Design review of a nanobody against a Bacteroidota Aha1-like protein

The target was an Activator of Hsp90 ATPase homologue 1/2-like C-terminal domain-containing protein from Bacteroidota: MTNNIGLTKDAGWQFGVRKTLPMKLETLWETFFSDRGLPYWNEGIDEDFSTFKEYSHIRTKWRHKDFTEDANLQIRFIPSKNKDKTTISFHVDKLKNESQREVAGKYWSKVIEDLKLLLET

The starting design was a 119-residue nanobody: QVQLQESGGGLVQPGGSLRLSCAASGFTSVLYRMSWVRQAPGEGREWVSTISLVTGKIYYADSVKGRFTIARDNVKNTLYLLMDSLKSDDTAVYYCARQSLLNEEYDYWGQGTQVTVSS

Structure prediction before any mutation:
Amino acid sequence: MTNNIGLTKDAGWQFGVRKTLPMKLETLWETFFSDRGLPYWNEGIDEDFSTFKEYSHIRTKWRHKDFTEDANLQIRFIPSKNKDKTTISFHVDKLKNESQREVAGKYWSKVIEDLKLLLET
Amino acid sequence: QVQLQESGGGLVQPGGSLRLSCAASGFTSVLYRMSWVRQAPGEGREWVSTISLVTGKIYYADSVKGRFTIARDNVKNTLYLLMDSLKSDDTAVYYCARQSLLNEEYDYWGQGTQVTVSS
């Protein structure tokens, strides 16, 4: 109880963005991890994933070109109940400050917008 | 389904150049590394070069560094090995191989293409 009074909630900055797309889980996953999808998200990605669960999510390190240290990235794919839509979710943590959060937020928001356009074609 | 087919091998004089190709088909994702591996007569297989399909990071064996260049054309789904300044000890069958990032094993190999460097 008293131990929580002196703690700050500023242990790390994080950002999340998600988008629901009108496609099945398998289609979105396979497009994302194809040659067509890869260039939209692969910059700065550590290919030694700390977590990989096929058709579900990955966890790895990620570093924007302006960062000096790695952040944590999770990409998750969540099918709708009737499986005709899928939500792709990007979550980044271990950011060092608000400026890095803004950079990461703009970066991954653009990735989602570009992927949406790719998938609609 | 997955197929790897090498081509471009041949007979060349020392100091010459060759470009090998590996046509790839049947891939359902890019979660792989692609490698060139060679085998000289009576020898074990020797790793030559690797490219990650995820990051594009490239690796070379010390024996070929500065002389060989690996590249990938993702439109044609073709892996290349440009070999310059060839030496007689580069003589081997050259294989294209795929390594899964998921289980880190080589899961498909081509049938190989012969490179012979002889004066």

All structures and binding outcomes here were computed, and none was measured. Numbering is sequential along each chain and follows no antibody scheme.

The target site combined hydrophobic residues (helical F33 and L38, loop F49, strand F52) with the loop acids D35, E47 and D48. At the start, binder V30, L31 and L102 covered the hydrophobic part. Binder R33, S52, V54 and T55 surrounded target E47, and framework R72 formed a salt bridge with target D35.

1. T55E changed a CDR2 threonine that hydrogen-bonded to target E47 and rested against it. With this substitution included, the binder was predicted to underperform the starting design. No reliable binding mode emerged, probably because a hydrogen-bond donor had given way to a like charge beside the target's acid.

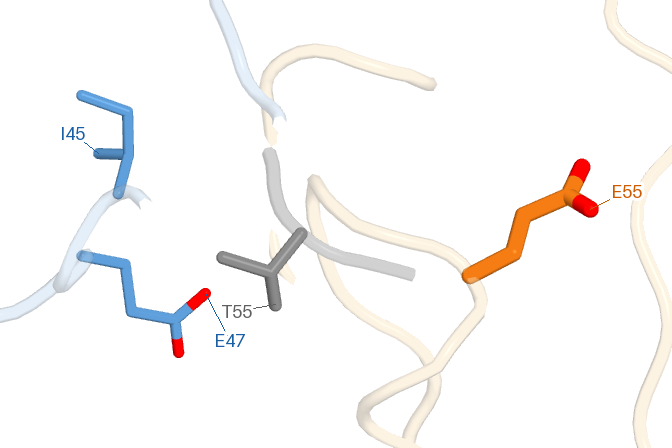
T55E laid onto the earlier pose, with the old side chain gray, the new one orange, and target I45 and E47 blue. Only one of the repeated predictions is pictured each time, with dashes for its possible hydrogen bonds; the description keeps to bonds found in a majority of the models.

2. S52R+T55E replaced both CDR2 hydroxyls that hydrogen-bonded to target E47. Introducing the pair decreased predicted affinity and left the binder's placement uncertain. The added positive charge did not rescue T55E, although the arginine's own effect was not isolated.

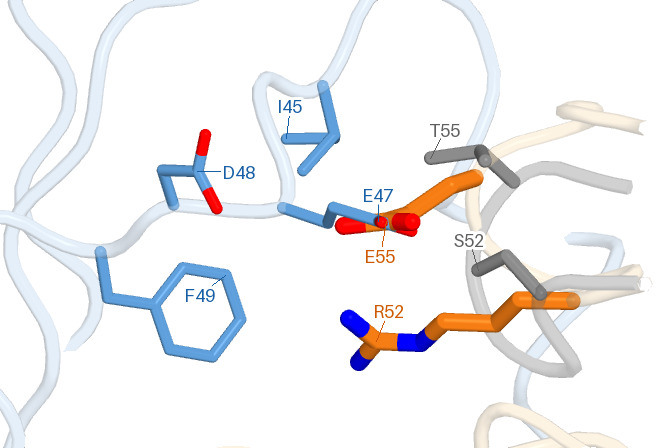
S52R+T55E laid onto the earlier pose beside target I45, E47, D48 and F49.

3. L31Y altered a CDR1 leucine that sat among target F33, F49 and F52. The variant was classed as affinity-lowering in the prediction. Its contacts could not be assigned reliably, but tyrosine may have been too large or polar for this aromatic cluster.

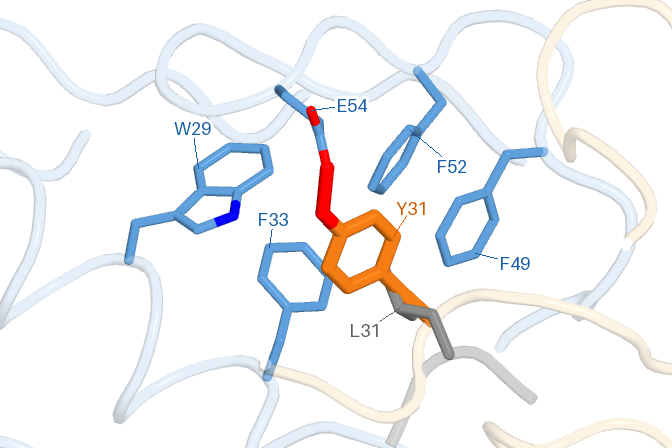
L31Y with target W29, F33, F49, F52 and E54.

4. V30I enlarged a CDR1 valine that lay against target F33, S34, D35 and L38 and shared a backbone-to-backbone hydrogen bond with F33. When it was introduced, modelled binding weakened. No dependable pose was found; the extra carbon may have crowded a spot where the two backbones came close.

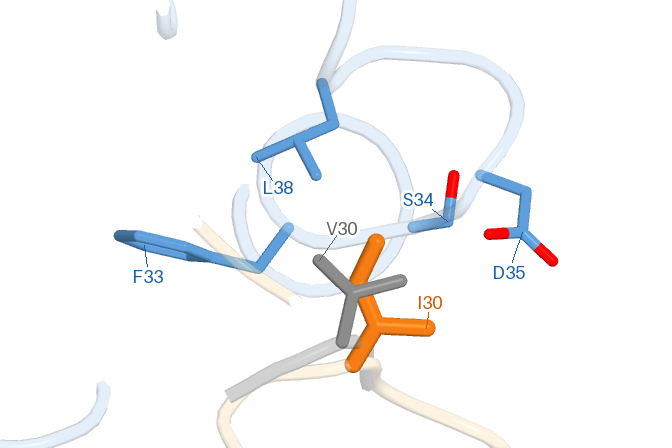
V30I with target F33, S34, D35 and L38.

5. S29F replaced a CDR1 serine that only grazed target F33. As long as it carried S29F, the binder was expected to underperform the running best. The complex was poorly defined, perhaps because there was no room for a ring here.

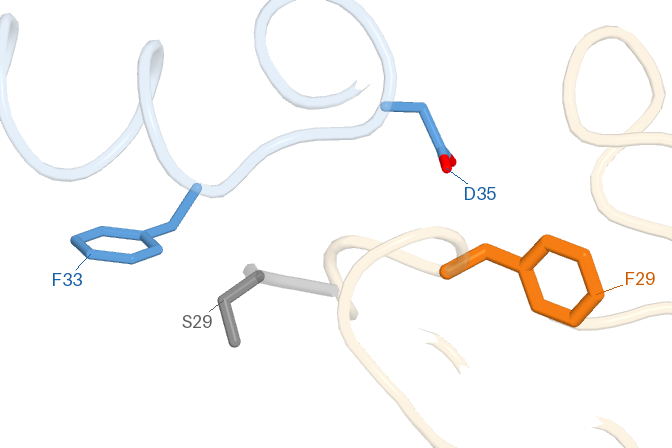
S29F laid onto the earlier pose near target F33 and D35.

6. S29G+L31Q changed that same serine along with the leucine among the target's three phenylalanines. Introducing both lowered computed affinity, so the starting design remained the running best. The binder found no clear seat. A looser loop or a polar amide against the rings could each have been responsible.

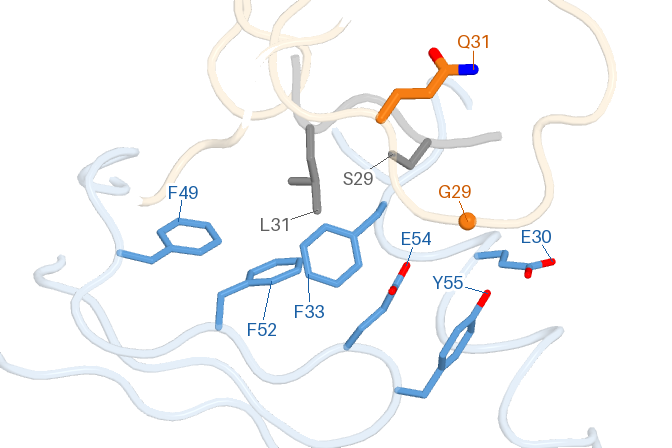
S29G+L31Q with target E30, F33, F49, F52, E54 and Y55.

7. S29T added a methyl group to the CDR1 serine at the edge of target F33. The variant was predicted to be strongly affinity-enhancing and became the running best. Binder T29 packed against target E30 and F33, and its neighbour T28 also reached target E30. The small branched side chain probably filled a gap without the bulk of phenylalanine, and may have steadied the loop.

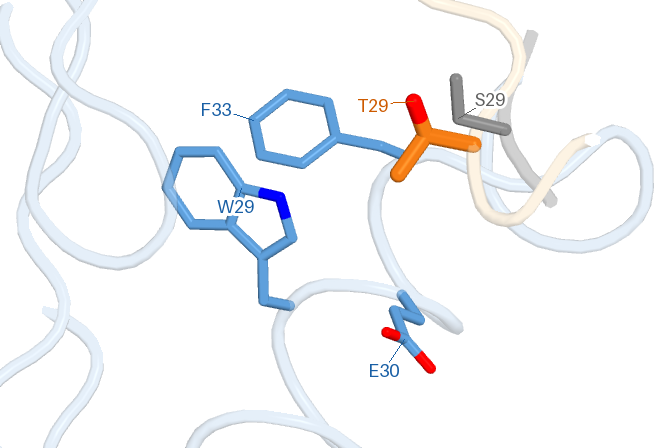
S29T with target W29, E30 and F33.

8. V54I+S100F changed a CDR2 valine, which touched target E47 and made a backbone hydrogen bond to target N42, and a CDR3 serine with no consistent contact. When the pair was introduced, predicted binding improved, and both were carried forward with S29T. Binder I54 kept the valine's contacts and added target W41 and F49, while F100 met target F52. Binder L101 gained target E47 and L102 gained target D48 and F49, though T28 left target E30. Fuller coverage of the aromatic surface likely helped, but neither substitution could be credited alone.

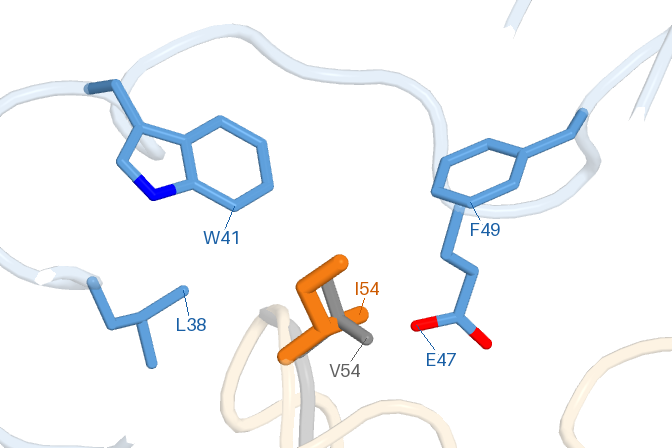
V54I with target L38, W41, E47 and F49.

9. F100W enlarged the CDR3 ring that lay against target F52. With tryptophan included, the binder was predicted to fall behind the running best. W100 still touched target F52, but binder L102 lost contact with target D48, suggesting that the larger ring nudged CDR3 aside.

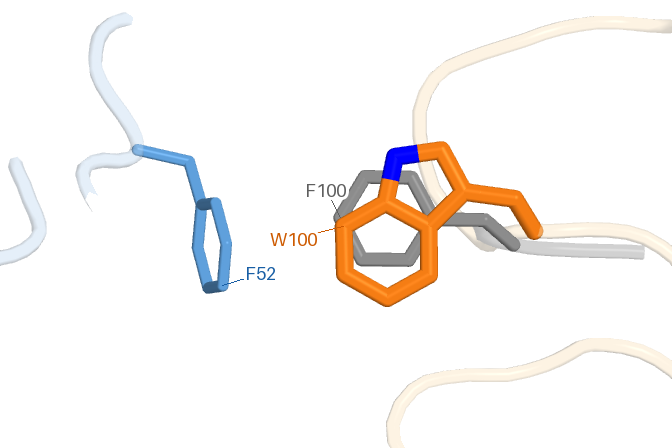
F100W with target F52.

10. R33E reversed the charge of the CDR1 arginine that formed salt bridges with target E47 and D48. Introducing it sharply decreased predicted affinity, and no credible pose remained. Attraction to the two acids had most likely turned into repulsion.

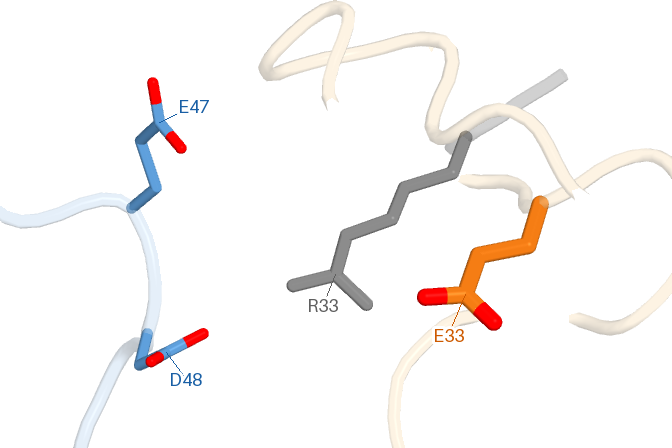
R33E with target E47 and D48.

11. F100Y added a hydroxyl to the CDR3 phenylalanine resting on target F52. The variant was computed to be strongly affinity-lowering. Y100 kept that packing and hydrogen-bonded to target E54, while binder L31 gained target W29 and L101 lost target E47. These contacts did not explain so large a drop.

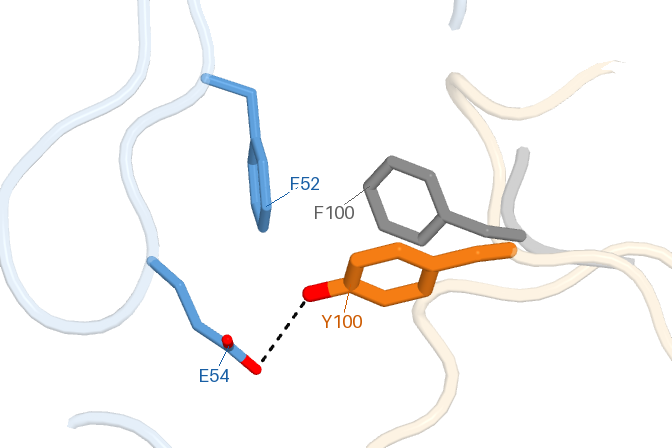
F100Y with target F52 and E54.

12. T55F+F100Y replaced the CDR2 threonine bonded to target E47 and the CDR3 ring on target F52. When both entered the running best, modelled binding was greatly weakened. Binder F55 spread over target W41, N42, I45, E47 and F49 without the old hydrogen bond, and Y100 again engaged target F52 and E54. Binder I54 gained target F33 and L38, and K57 reached target E47. However, binder T29 lost target F33, L31 lost target F49, and R33 lost its salt bridge to target E47. The lost polar bonds may have mattered, but F100Y alone had already caused a large drop, leaving the role of T55F unclear.

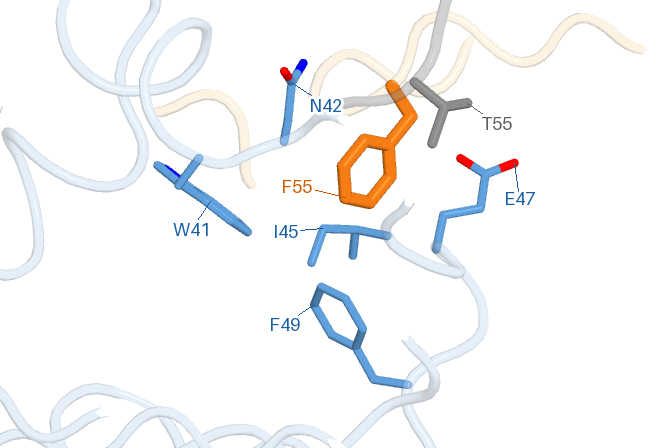
T55F with target W41, N42, I45, E47 and F49.

13. I54N replaced the CDR2 isoleucine that contacted target W41, E47 and F49 and made a backbone hydrogen bond to N42. With asparagine there, the binder was expected to fall far short of the running best. Its position on the target was unresolved. A polar amide probably suited these rings less than valine or isoleucine did.

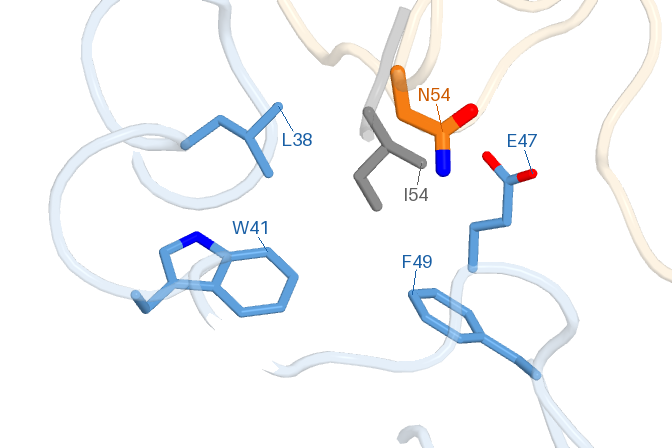
I54N with target L38, W41, E47 and F49.

14. T55S removed a methyl group from the CDR2 threonine that both touched and hydrogen-bonded to target E47. Introducing it greatly reduced computed affinity and gave no trustworthy pose. Since serine retained the hydroxyl, the methyl may have supplied packing or held that hydroxyl toward the acid.

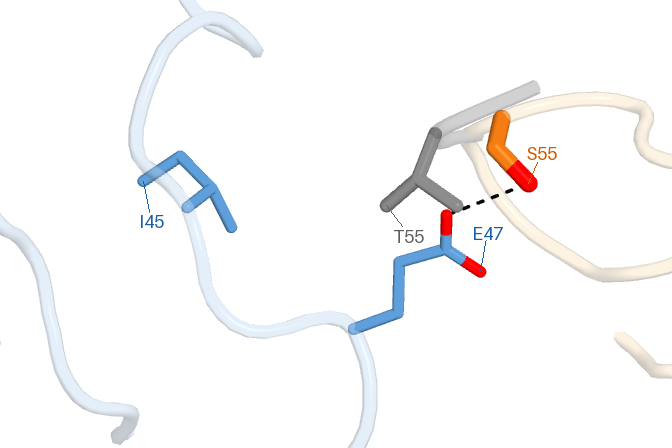
T55S with target I45 and E47.

15. T29M+S52L changed the CDR1 threonine against target E30 and F33 and the CDR2 serine bonded to target E47. The variant was predicted to be strongly affinity-lowering and could not be placed with confidence. Crowding at either position or the loss of the serine's hydrogen bond was plausible, but the two substitutions were not separated.

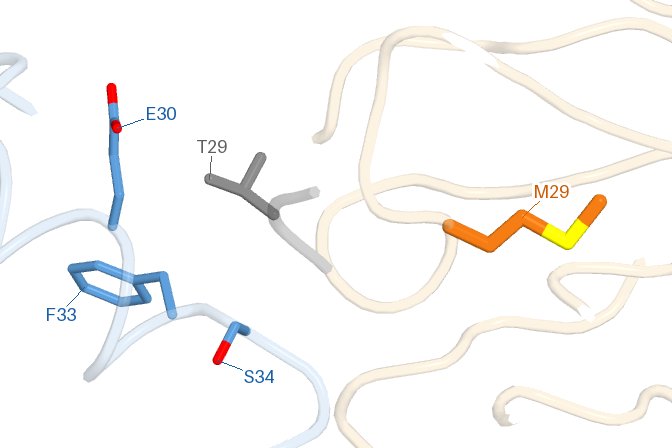
T29M laid onto the earlier pose beside target E30, F33 and S34.

16. L31R+T55H replaced the CDR1 leucine among target F33, F49 and F52 and the CDR2 threonine bonded to target E47. When they were introduced, predicted binding was much weaker, with no well-defined complex. A charge in the aromatic cluster and a bulkier residue beside the acid could both have contributed.

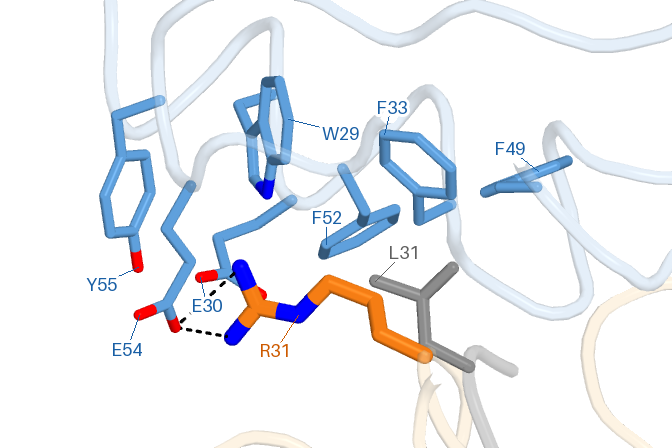
L31R with target W29, E30, F33, F49, F52, E54 and Y55.

The best design overall was S29T+V54I+S100F from trial 8, predicted to bind far better than the start: QVQLQESGGGLVQPGGSLRLSCAASGFTTVLYRMSWVRQAPGEGREWVSTISLITGKIYYADSVKGRFTIARDNVKNTLYLLMDSLKSDDTAVYYCARQFLLNEEYDYWGQGTQVTVSS

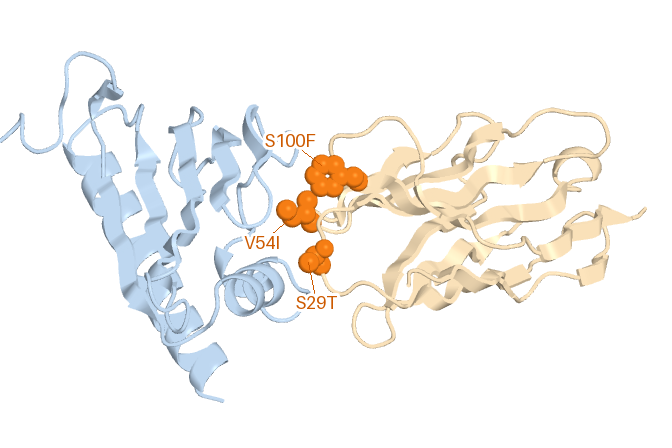
The whole final complex, with the target pale blue, the binder pale orange, and the side chains that differ from the start as orange spheres.

The predictions favored closely fitted, mostly hydrophobic side chains over the target's aromatic surface. In the confidently modelled final interface, binder T29 and V30 placed small branched groups against target F33, and L31 lay among target F33, F49 and F52. Binder I54 covered target W41 and F49, while F100, L101 and L102 together covered target F49 and F52. At the acidic loops, the favored arrangement kept binder R33 against target E47 and D48, the S52 and T55 hydroxyls on target E47, and framework R72 and N74 at target D35.

The predictions disfavored acids at binder positions 33 and 55, polar replacements at 31 and 54, bulk beyond threonine at 29 or valine at 30, and tryptophan or tyrosine in place of F100. Even serine was a poor substitute for T55, and added contacts did not by themselves mean better predicted binding.